Changing a small helical binder for a PTS IIA domain, one step at a time

The target is a IIA subunit of a bacterial PTS transporter, part of a system that passes phosphate along a chain of proteins to sugars as they are taken up. The binder is a minibinder of 74 residues. Structures and outcomes alike are computed, not measured: how each change fared was judged from a structure prediction model's own rating of the interface.

Target sequence: MEIKEMLDPNLILTNLEIDTKDQALKKLSQCLSEQGYVSNVEEFIEDIYRREAEGQTGIGNYIAIPHSKSAFVNKIGVAIGINKREIPWESLDDKGAKVIILFSVGDDTEDAKEHLKLLSLFARKLGNDAVVEQLLKAQSVDDVINAFA

The site on the target combines helical residues, chiefly Leu116, Leu119, Ser120, Ala123 and Arg124, with loop residues such as Ile59, Ile65, His67 and Leu92. It is mostly greasy, with charge at its edges: Arg51, Arg124 and Asp129.

Starting design: MILKLFKKFLKKFKNINPETIIEMVKKYLKEKGKDNEEGLEEVLALLFAYAISTGGDISKEKIEEFFDYLEEMN

Folding the sequences together gives this model.
């Protein structure tokens, strides 16, 4: 599985003007729902918050990777939001988030295995400073896709 | 590389020595005949993903659990 194969251009939002984590989760979850990935936006977001009570999803360098297994996911997907400014988000380096990568994953065993593989591929890319820099500067859907190429 | 991100993640846990965990992964890889840079990158990324996905906690017990899980995936 390659990241490029999992990227849906309809799930990539750039130039966002969002001020809070709540707004970011709502915007990206609504996008996932409109594209058929999520069946219930509010319940899906509650699952995300339940997971975050166990530990932070900000991985540093202004990147957040909110995720949770959820019964309200129809198919595995990833929504990416590039915000114009940093917003508050609990992170490994005590900084906020500007790039939000929201994973939709079902609550069955097969989805759990696929999610692990997908998340590991993203982690390898996000561990690369050049990729992170490209994402932080991204202004178009193509900019985001090219950062992961 | 993932090693930098993984070490940053581990620094949140004062009772865990990052070098000990990296040596555990290297030992695992040596037993599989995959003790090389690509193998280390792959397994560390999977371990990071496993830890994050299962509550964002890390311990020697969780790492052994991860190795068992990894054997079942293959």
């Amino acid at each position: 599985m390659e990241i490029k194969e999992m990227l849906d251009p309809n799930l990539i939002l750039t130039n966002l003007e969002i001020d809070t984590k709540d707004q970011a989760l709502k915007k990206l979850s609504q996008c996932l729902s409109e594209q058929g990935y999520v069946s219930n936006v509010e319940e899906f977001i509650e699952d995300i918050y339940r997971r975050e009570a166990e530990g932070q999803t900000g991985i540093g360098n202004y990147i957040a990777i909110p995720h949770s297994k959820s019964a309200f996911v129809n198919k595995i997907g990833v929504a990416i939001g590039i915000n114009k400014r940093e917003i508050p988000w609990e992170s490994l380096d005590d900084k906020g988030a500007k790039v939000i990568i929201l994973f939709s994953v079902g609550d069955d065993t097969e989805d759990a295995k696929e999610h692990l593989k997908l998340l590991s591929l993203f982690a390898r890319k996000l561990g690369n400073d050049a990729v992170v820099e490209q994402l932080l500067k991204a202004q178009s859907v193509d900019d985001v896709i090219n950062a992961f190429a | 590389m993932i090693l930098k991100l993984f070490k940053k993640f581990l620094k949140k846990f004062k009772n865990i020595n990052p070098e000990t965990i990296i040596e555990m992964v290297k030992k695992y890889l040596k037993e599989k005949g995959k003790d090389n840079e690509e193998g280390l990158e792959e397994v560390l990324a999977l371990l990071f993903a496993y830890a994050i996905s299962t509550g964002g906690d890390i311990s020697k017990e969780k790492i052994e659990e991860f190795f068992d899980y990894l054997e079942e995936m293959n």

In the starting model, two binder helices do most of the work. On helix 1, Ile2 meets the target's Ala123, Leu5 meets Ile59, Lys4 pairs with Asp129, and Lys8, Phe9 and Lys12 lie along Leu92. On helix 3, Glu38 and Glu41 form salt bridges with Arg124, while Ala45, Leu46, Phe48 and Ala49 cover the target's helical surface. On helix 4, Tyr69 and Met73 reach Leu116. Each mutant below was built from the best design so far and compared with it.

The first mutant was F9M + A49F, one mutation on helix 1 and one on helix 3. It ranked far worse, so the start was kept. Phe9 had rested on Leu92, and Ala49 on Leu116, Leu119 and Ser120. The model could not place either new side chain reliably, so the contacts don't explain the drop, and the pair cannot be separated.

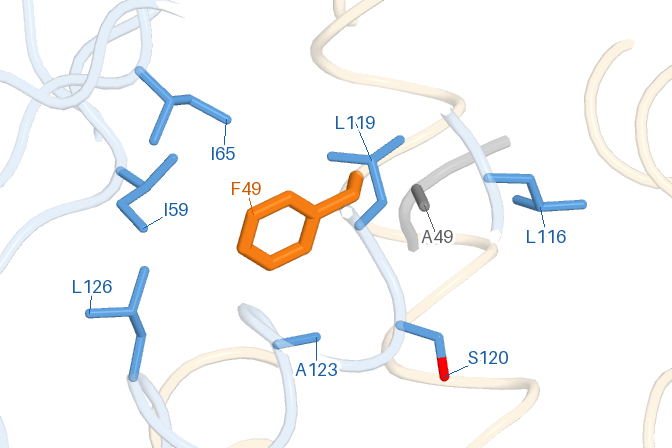
A49F in close-up, with the old side chain in gray, the new one in orange and the target's residues, including Leu116, Leu119 and Ser120, in blue. Here and below, any dashes link polar atoms that lie close in one sampled model; some don't hold up in repeat predictions, and the text doesn't count them.

Next came E42R, on helix 3. This mutant is less likely to bind, by the model, and was not carried forward. Glu42 had only grazed the target's Arg124. The new arginine put a second positive charge close to it, and repulsion between like charges is a probable reason for the loss.

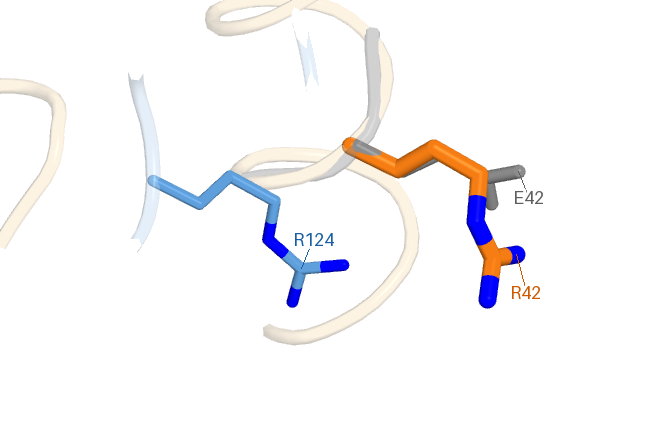
E42R beside the target's Arg124.

The next mutant, F9I + E42D, is predicted to destabilize the complex by a large margin, and the start remained the best design so far. Asp42 gained a salt bridge with the target's Arg124. On helix 1, however, Ile9 touched Gly127 instead of Leu92, and Lys8 also left Leu92. The lost cover over Leu92 may have outweighed the new salt bridge, though the pair was never split.

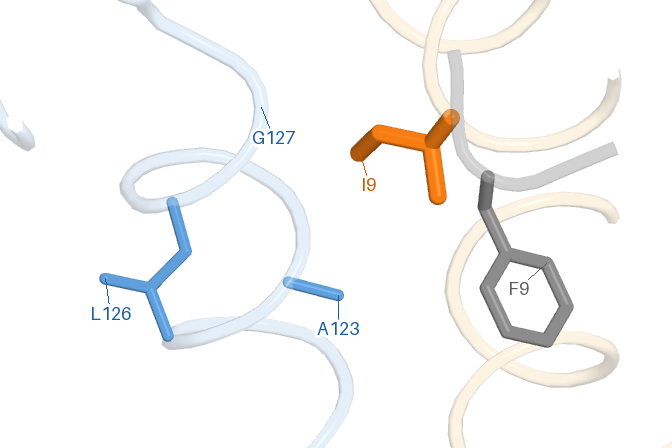
F9I near the target's Ala123, Leu126 and Gly127, with the old binder laid onto the new pose.

A49T changed a single residue in the middle of helix 3. Computed binding went down sharply, and the mutation was dropped. Ala49 had sat against Leu116, Leu119 and Ser120 of the target; Thr49 had no dependable position in the model. Threonine is larger than alanine and carries a hydroxyl, so a lack of room is a plausible cause, but the model does not show it directly.

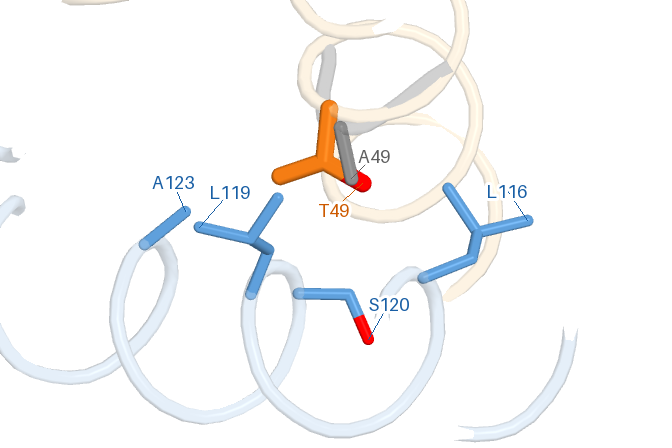
A49T facing the target's Leu116, Leu119, Ser120 and Ala123.

K4R + F9M placed two mutations on helix 1. The mutant ranked far worse and was set aside. Arg4 kept the positive charge of Lys4 but lost its partner, Asp129, which Lys8 took up instead. Met9 moved from Leu92 to Gly127. Ile2 left Ala123, Leu5 exchanged Ile59 for Asn128, and Phe6 came to touch Arg124. So much of the helix changed partners that neither mutation can be blamed alone.

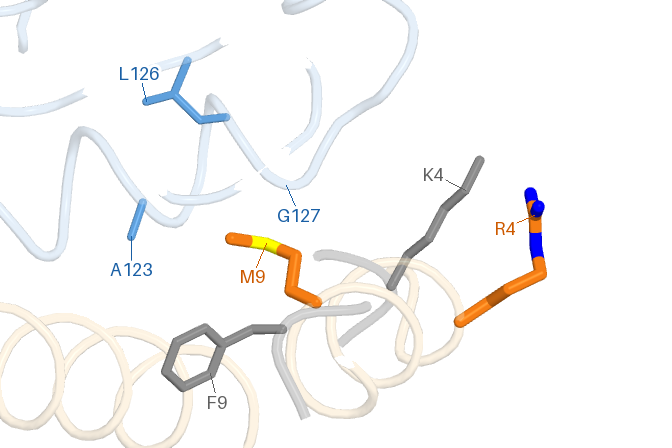
K4R and F9M near the target's Ala123, Leu126 and Gly127, with the old binder laid onto the new pose.

A49M, another single mutation at that helix 3 position, is expected to reduce affinity greatly, and the start was kept. Met49 did find greasy partners in the target's Ile65, Leu119 and Ala123. Elsewhere, Lys8 came off Leu92 and Met73 came off Leu116, while Phe48 reached Leu92 and Ser53 bonded to His67. The longer side chain probably disturbed the fit around it.

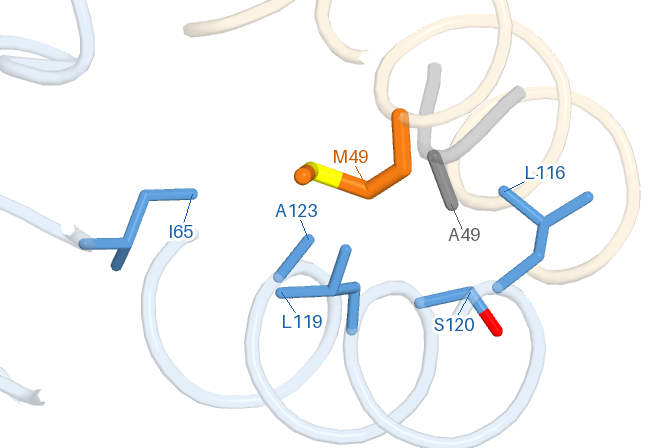
A49M among the target's Ile65, Leu116, Leu119, Ser120 and Ala123.

A45N + L46T made two neighboring helix 3 residues more polar. By the model, this mutant is much less likely to bind, and it went no further. Asn45 gained hydrogen bonds to the backbone of the target's Ser120 and Arg124. Thr46 kept Leu116 but lost Ser120, Glu38 lost its salt bridge with Arg124, and Ala49 left Leu116. Extra hydrogen bonds did not make up for this, perhaps because a greasy surface gains little from polar side chains.

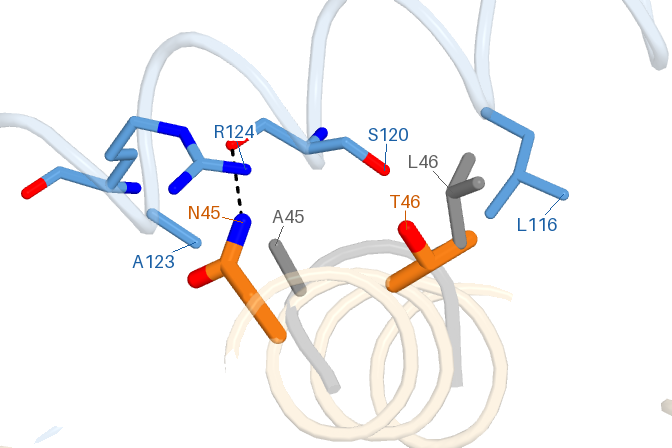
A45N and L46T over the target's Leu116, Ser120, Ala123 and Arg124.

K8R + I52M joined a helix 1 mutation to one near the end of helix 3. The mutant is predicted to stabilize the complex, and it became the best design so far. Arg8 stayed on Leu92, as Lys8 had, and its side chain added a hydrogen bond to the backbone of the target's Ile59. Residue 52 kept its own backbone hydrogen bonds to Arg51 and His67, while the methionine side chain now lay against Ile65 and His67. Both mutations added contact, so the gain cannot be assigned to either.

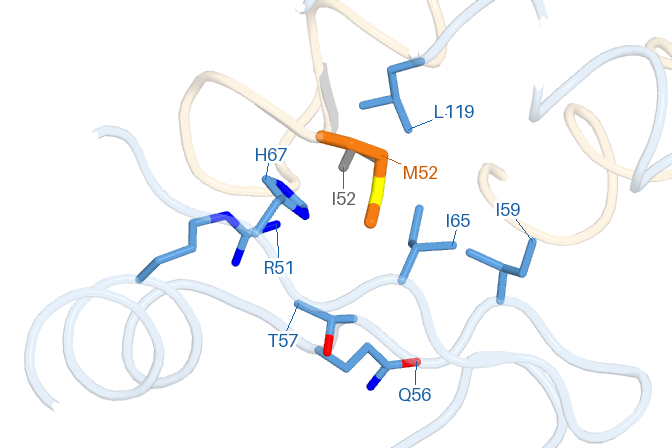
I52M near the target's Arg51, Ile59, Ile65 and His67.

I2L kept the residue greasy and merely rearranged its shape. It ranked worse, and the design with Arg8 and Met52 was retained. Leu2 held on to the target's Ala123 and added Arg124, and Leu5 gained Gly127. More contacts went with a poorer result, so the contact list does not explain it; a slightly worse fit is possible.

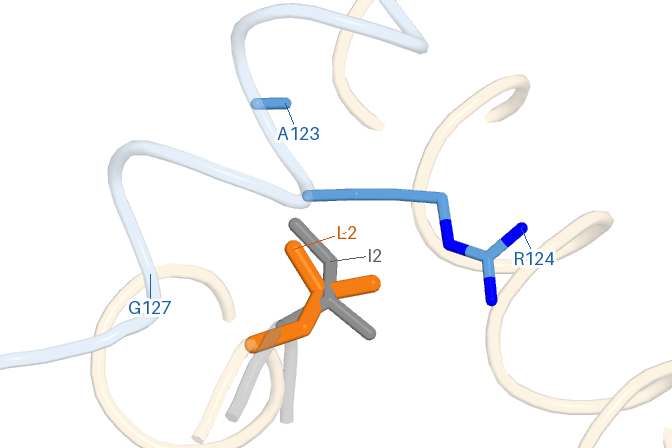
I2L by the target's Ala123, Arg124 and Gly127.

M52I + G56K returned residue 52 to isoleucine and put a lysine in the loop after helix 3. Computed binding went down, so Met52 and Gly56 stayed. The backbone hydrogen bonds to Arg51 and His67 survived, as did contact with Ile65, but the side chain no longer covered His67. Lys56 found no lasting partner, and its positive charge near Arg51 may not have helped. The two effects remain mixed.

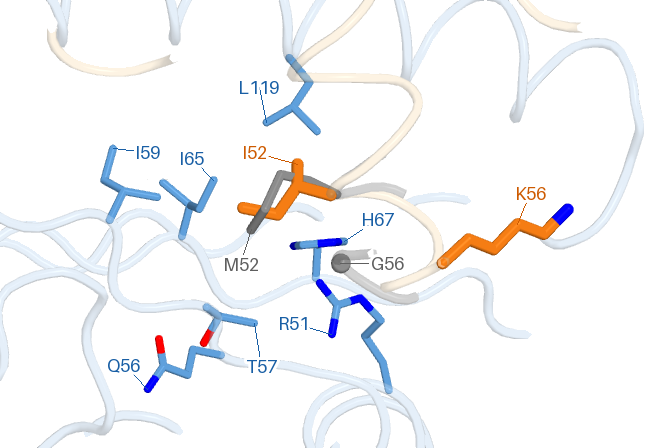
M52I and G56K near the target's Arg51, Ile65 and His67.

S53I replaced a small polar residue on helix 3 with a larger greasy one. The mutant is more likely to bind, by the model, and became the best design so far. Ser53 had only brushed His67, His115 and Leu119. Ile53 settled against His115, Leu116 and Leu119, and Glu41 added contact with Arg124 to its salt bridge. As the only mutation made, it can be credited with the gain, which probably comes from burying more greasy surface.

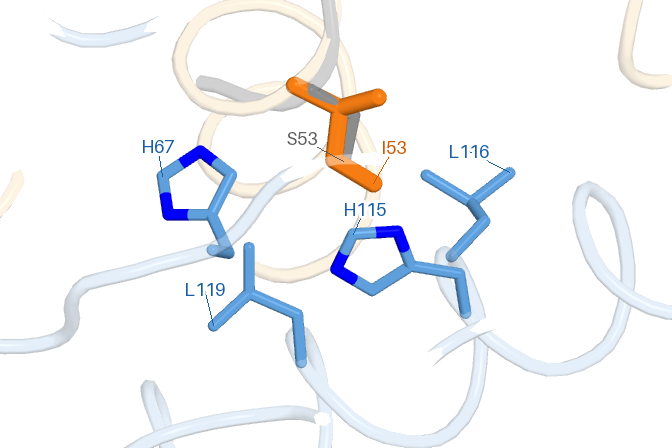
S53I against the target's His115, Leu116 and Leu119, with His67 nearby.

L5K + L46V is predicted to destabilize the complex severely, and the design with Ile53 was kept. Val46 held the same partners as Leu46, Leu116 and Ser120. Lys5 gave up Ile59 and Ala123 for Gly127 and a salt bridge with Asp129, but Lys4 lost its own bridge to that same aspartate. Ile2 also left Ala123, and Arg8 lost its hydrogen bond to Ile59. Exchanging greasy contact for a charge pair already supplied next door looks like a poor trade, though the valine may share the blame.

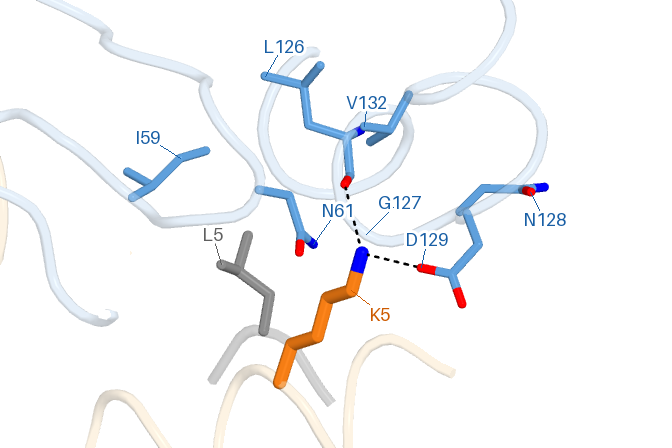
L5K near the target's Ile59, Gly127 and Asp129.

E41K + Y50W changed two helix 3 residues. The mutant ranked worse and was not adopted. Trp50 gained contact with the target's Leu116, which Tyr50 had only skimmed. Lys41 lost the salt bridge with Arg124 and put a like charge near it. That loss may have cost more than the tryptophan gave, although the two were not tested apart.

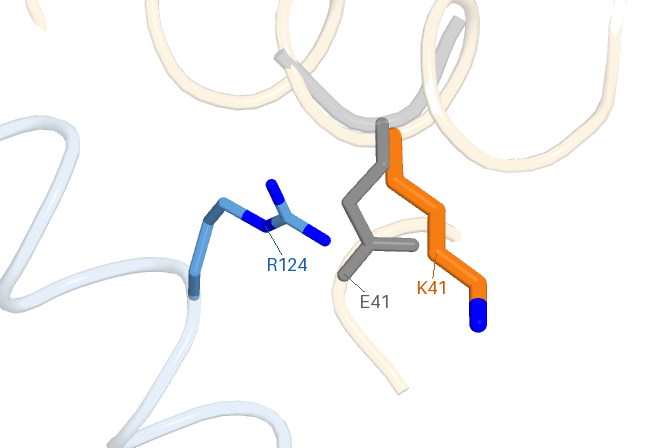
E41K beside the target's Arg124.

I2V + E41P is expected to reduce affinity, and neither mutation was retained. Val2, shorter than isoleucine, made only slight contact with Ala123 and Arg124. Pro41 could not replace the charge of Glu41, and Glu38 lost its salt bridge with Arg124 too. Proline also tends to disrupt a helix, which may have added to the harm.

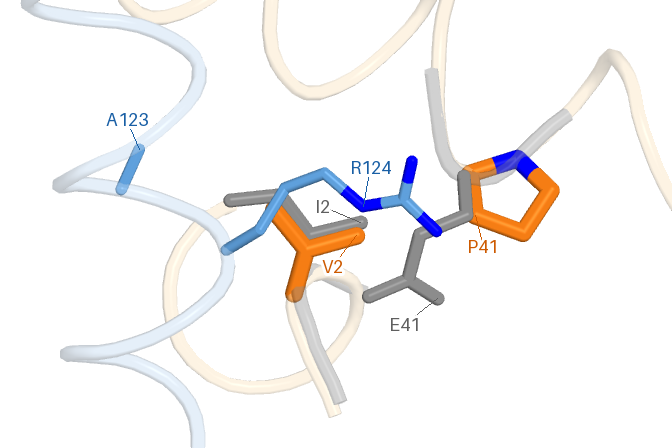
I2V and E41P by the target's Ala123 and Arg124.

L46Y + G55P came out far worse in the ranking, leaving the best design so far unchanged. Tyr46 kept Leu116 and Ser120 and added Lys117, while Pro55 gained contact with Glu54. On helix 1, though, Ile2 left Ala123, Leu5 left Ile59, and Arg8 moved its hydrogen bond from the backbone of Ile59 to that of Leu126. The bulkier tyrosine may have pushed the binder out of place, but the proline could also have contributed.

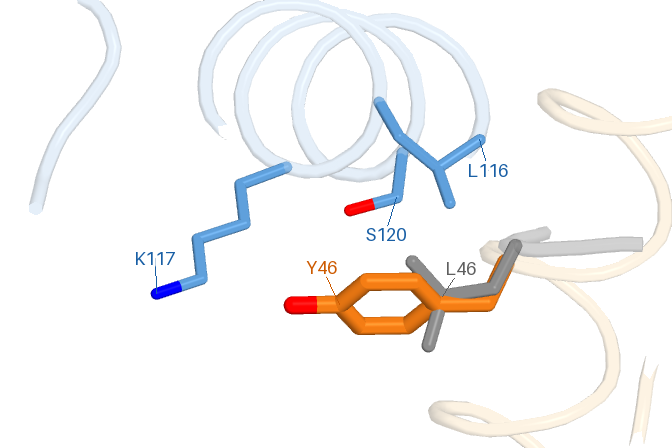
L46Y against the target's Leu116, Lys117 and Ser120.

F9K tested the helix 1 position by itself. Computed binding fell steeply, and Phe9 was kept. Lys9 left Leu92 and came only lightly near Ile59 and Asn61. Lys4 lost its salt bridge with Asp129, Ile2 moved from Ala123 to Arg124, and Leu5 lost Ile59. A charged, flexible chain is probably a poor substitute for an aromatic ring over a leucine.

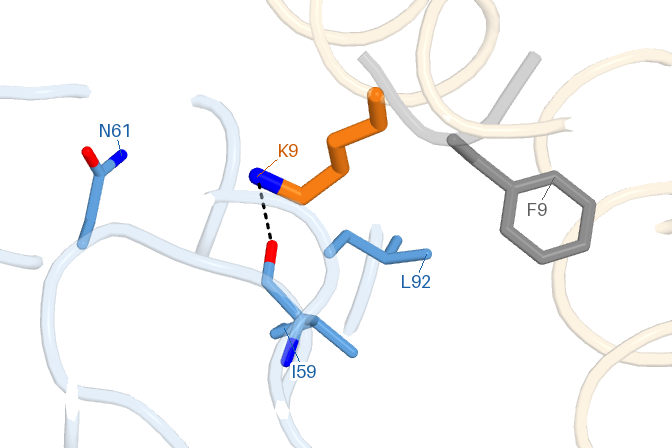
F9K near the target's Ile59, Asn61 and Leu92.

L3E + N15G changed two residues that have no lasting contact with the target, one on helix 1 and one in the loop after it. The mutant ranked worse and was not carried forward. The new residues made no lasting contact either, so the interface offers no explanation.

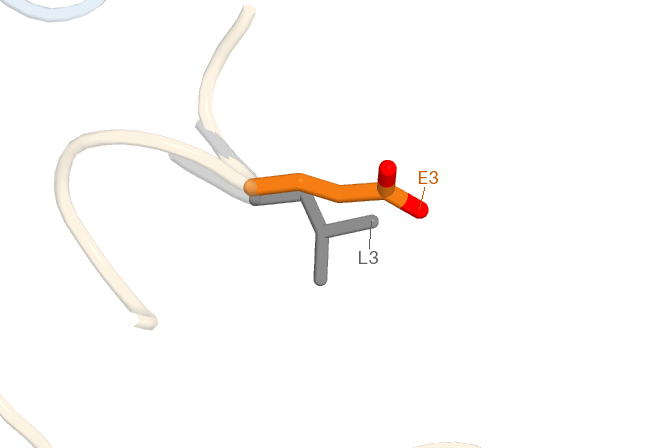
L3E on helix 1, with no target residue close enough to be drawn.

That was the last mutant. The overall best design is the one reached with S53I, which carries K8R, I52M and S53I and is predicted to bind better than the start.

Final design: MILKLFKRFLKKFKNINPETIIEMVKKYLKEKGKDNEEGLEEVLALLFAYAMITGGDISKEKIEEFFDYLEEMN

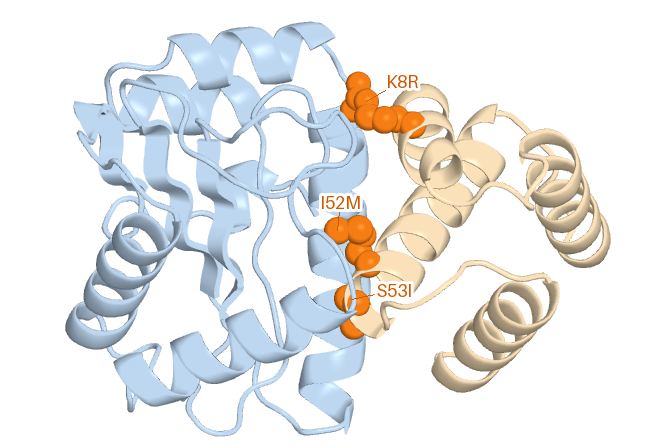
The whole final complex, with the target in pale blue, the binder in pale orange and the side chains that differ from the start as orange spheres.

What the predictions favor is a binder that covers this target's greasy surface closely and keeps its charges for the edges. Position 9 calls for phenylalanine over Leu92: lysine alone did far worse, and methionine and isoleucine did no better in company. Position 49, against Leu119 and Ser120, calls for something as small as alanine, since threonine and methionine each failed alone. Position 53 rewards a greasy side chain that reaches His115, Leu116 and Leu119.

Other lessons are less certain. Methionine at 52, over Ile65 and His67, and arginine at 8, bonding to the backbone of Ile59, arrived together. Isoleucine seems best at position 2, and leucine at 5 and 46, though most of the evidence comes from paired mutations. Near Arg124, the predictions favor keeping the negative charges of Glu38 and Glu41 and avoiding positive ones, as E42R showed by itself. Lys4 suits Asp129, but its one replacement was tested alongside another mutation. Above all, a new contact is not a gain in itself: several mutants made one and still ranked worse, often as contacts elsewhere were lost.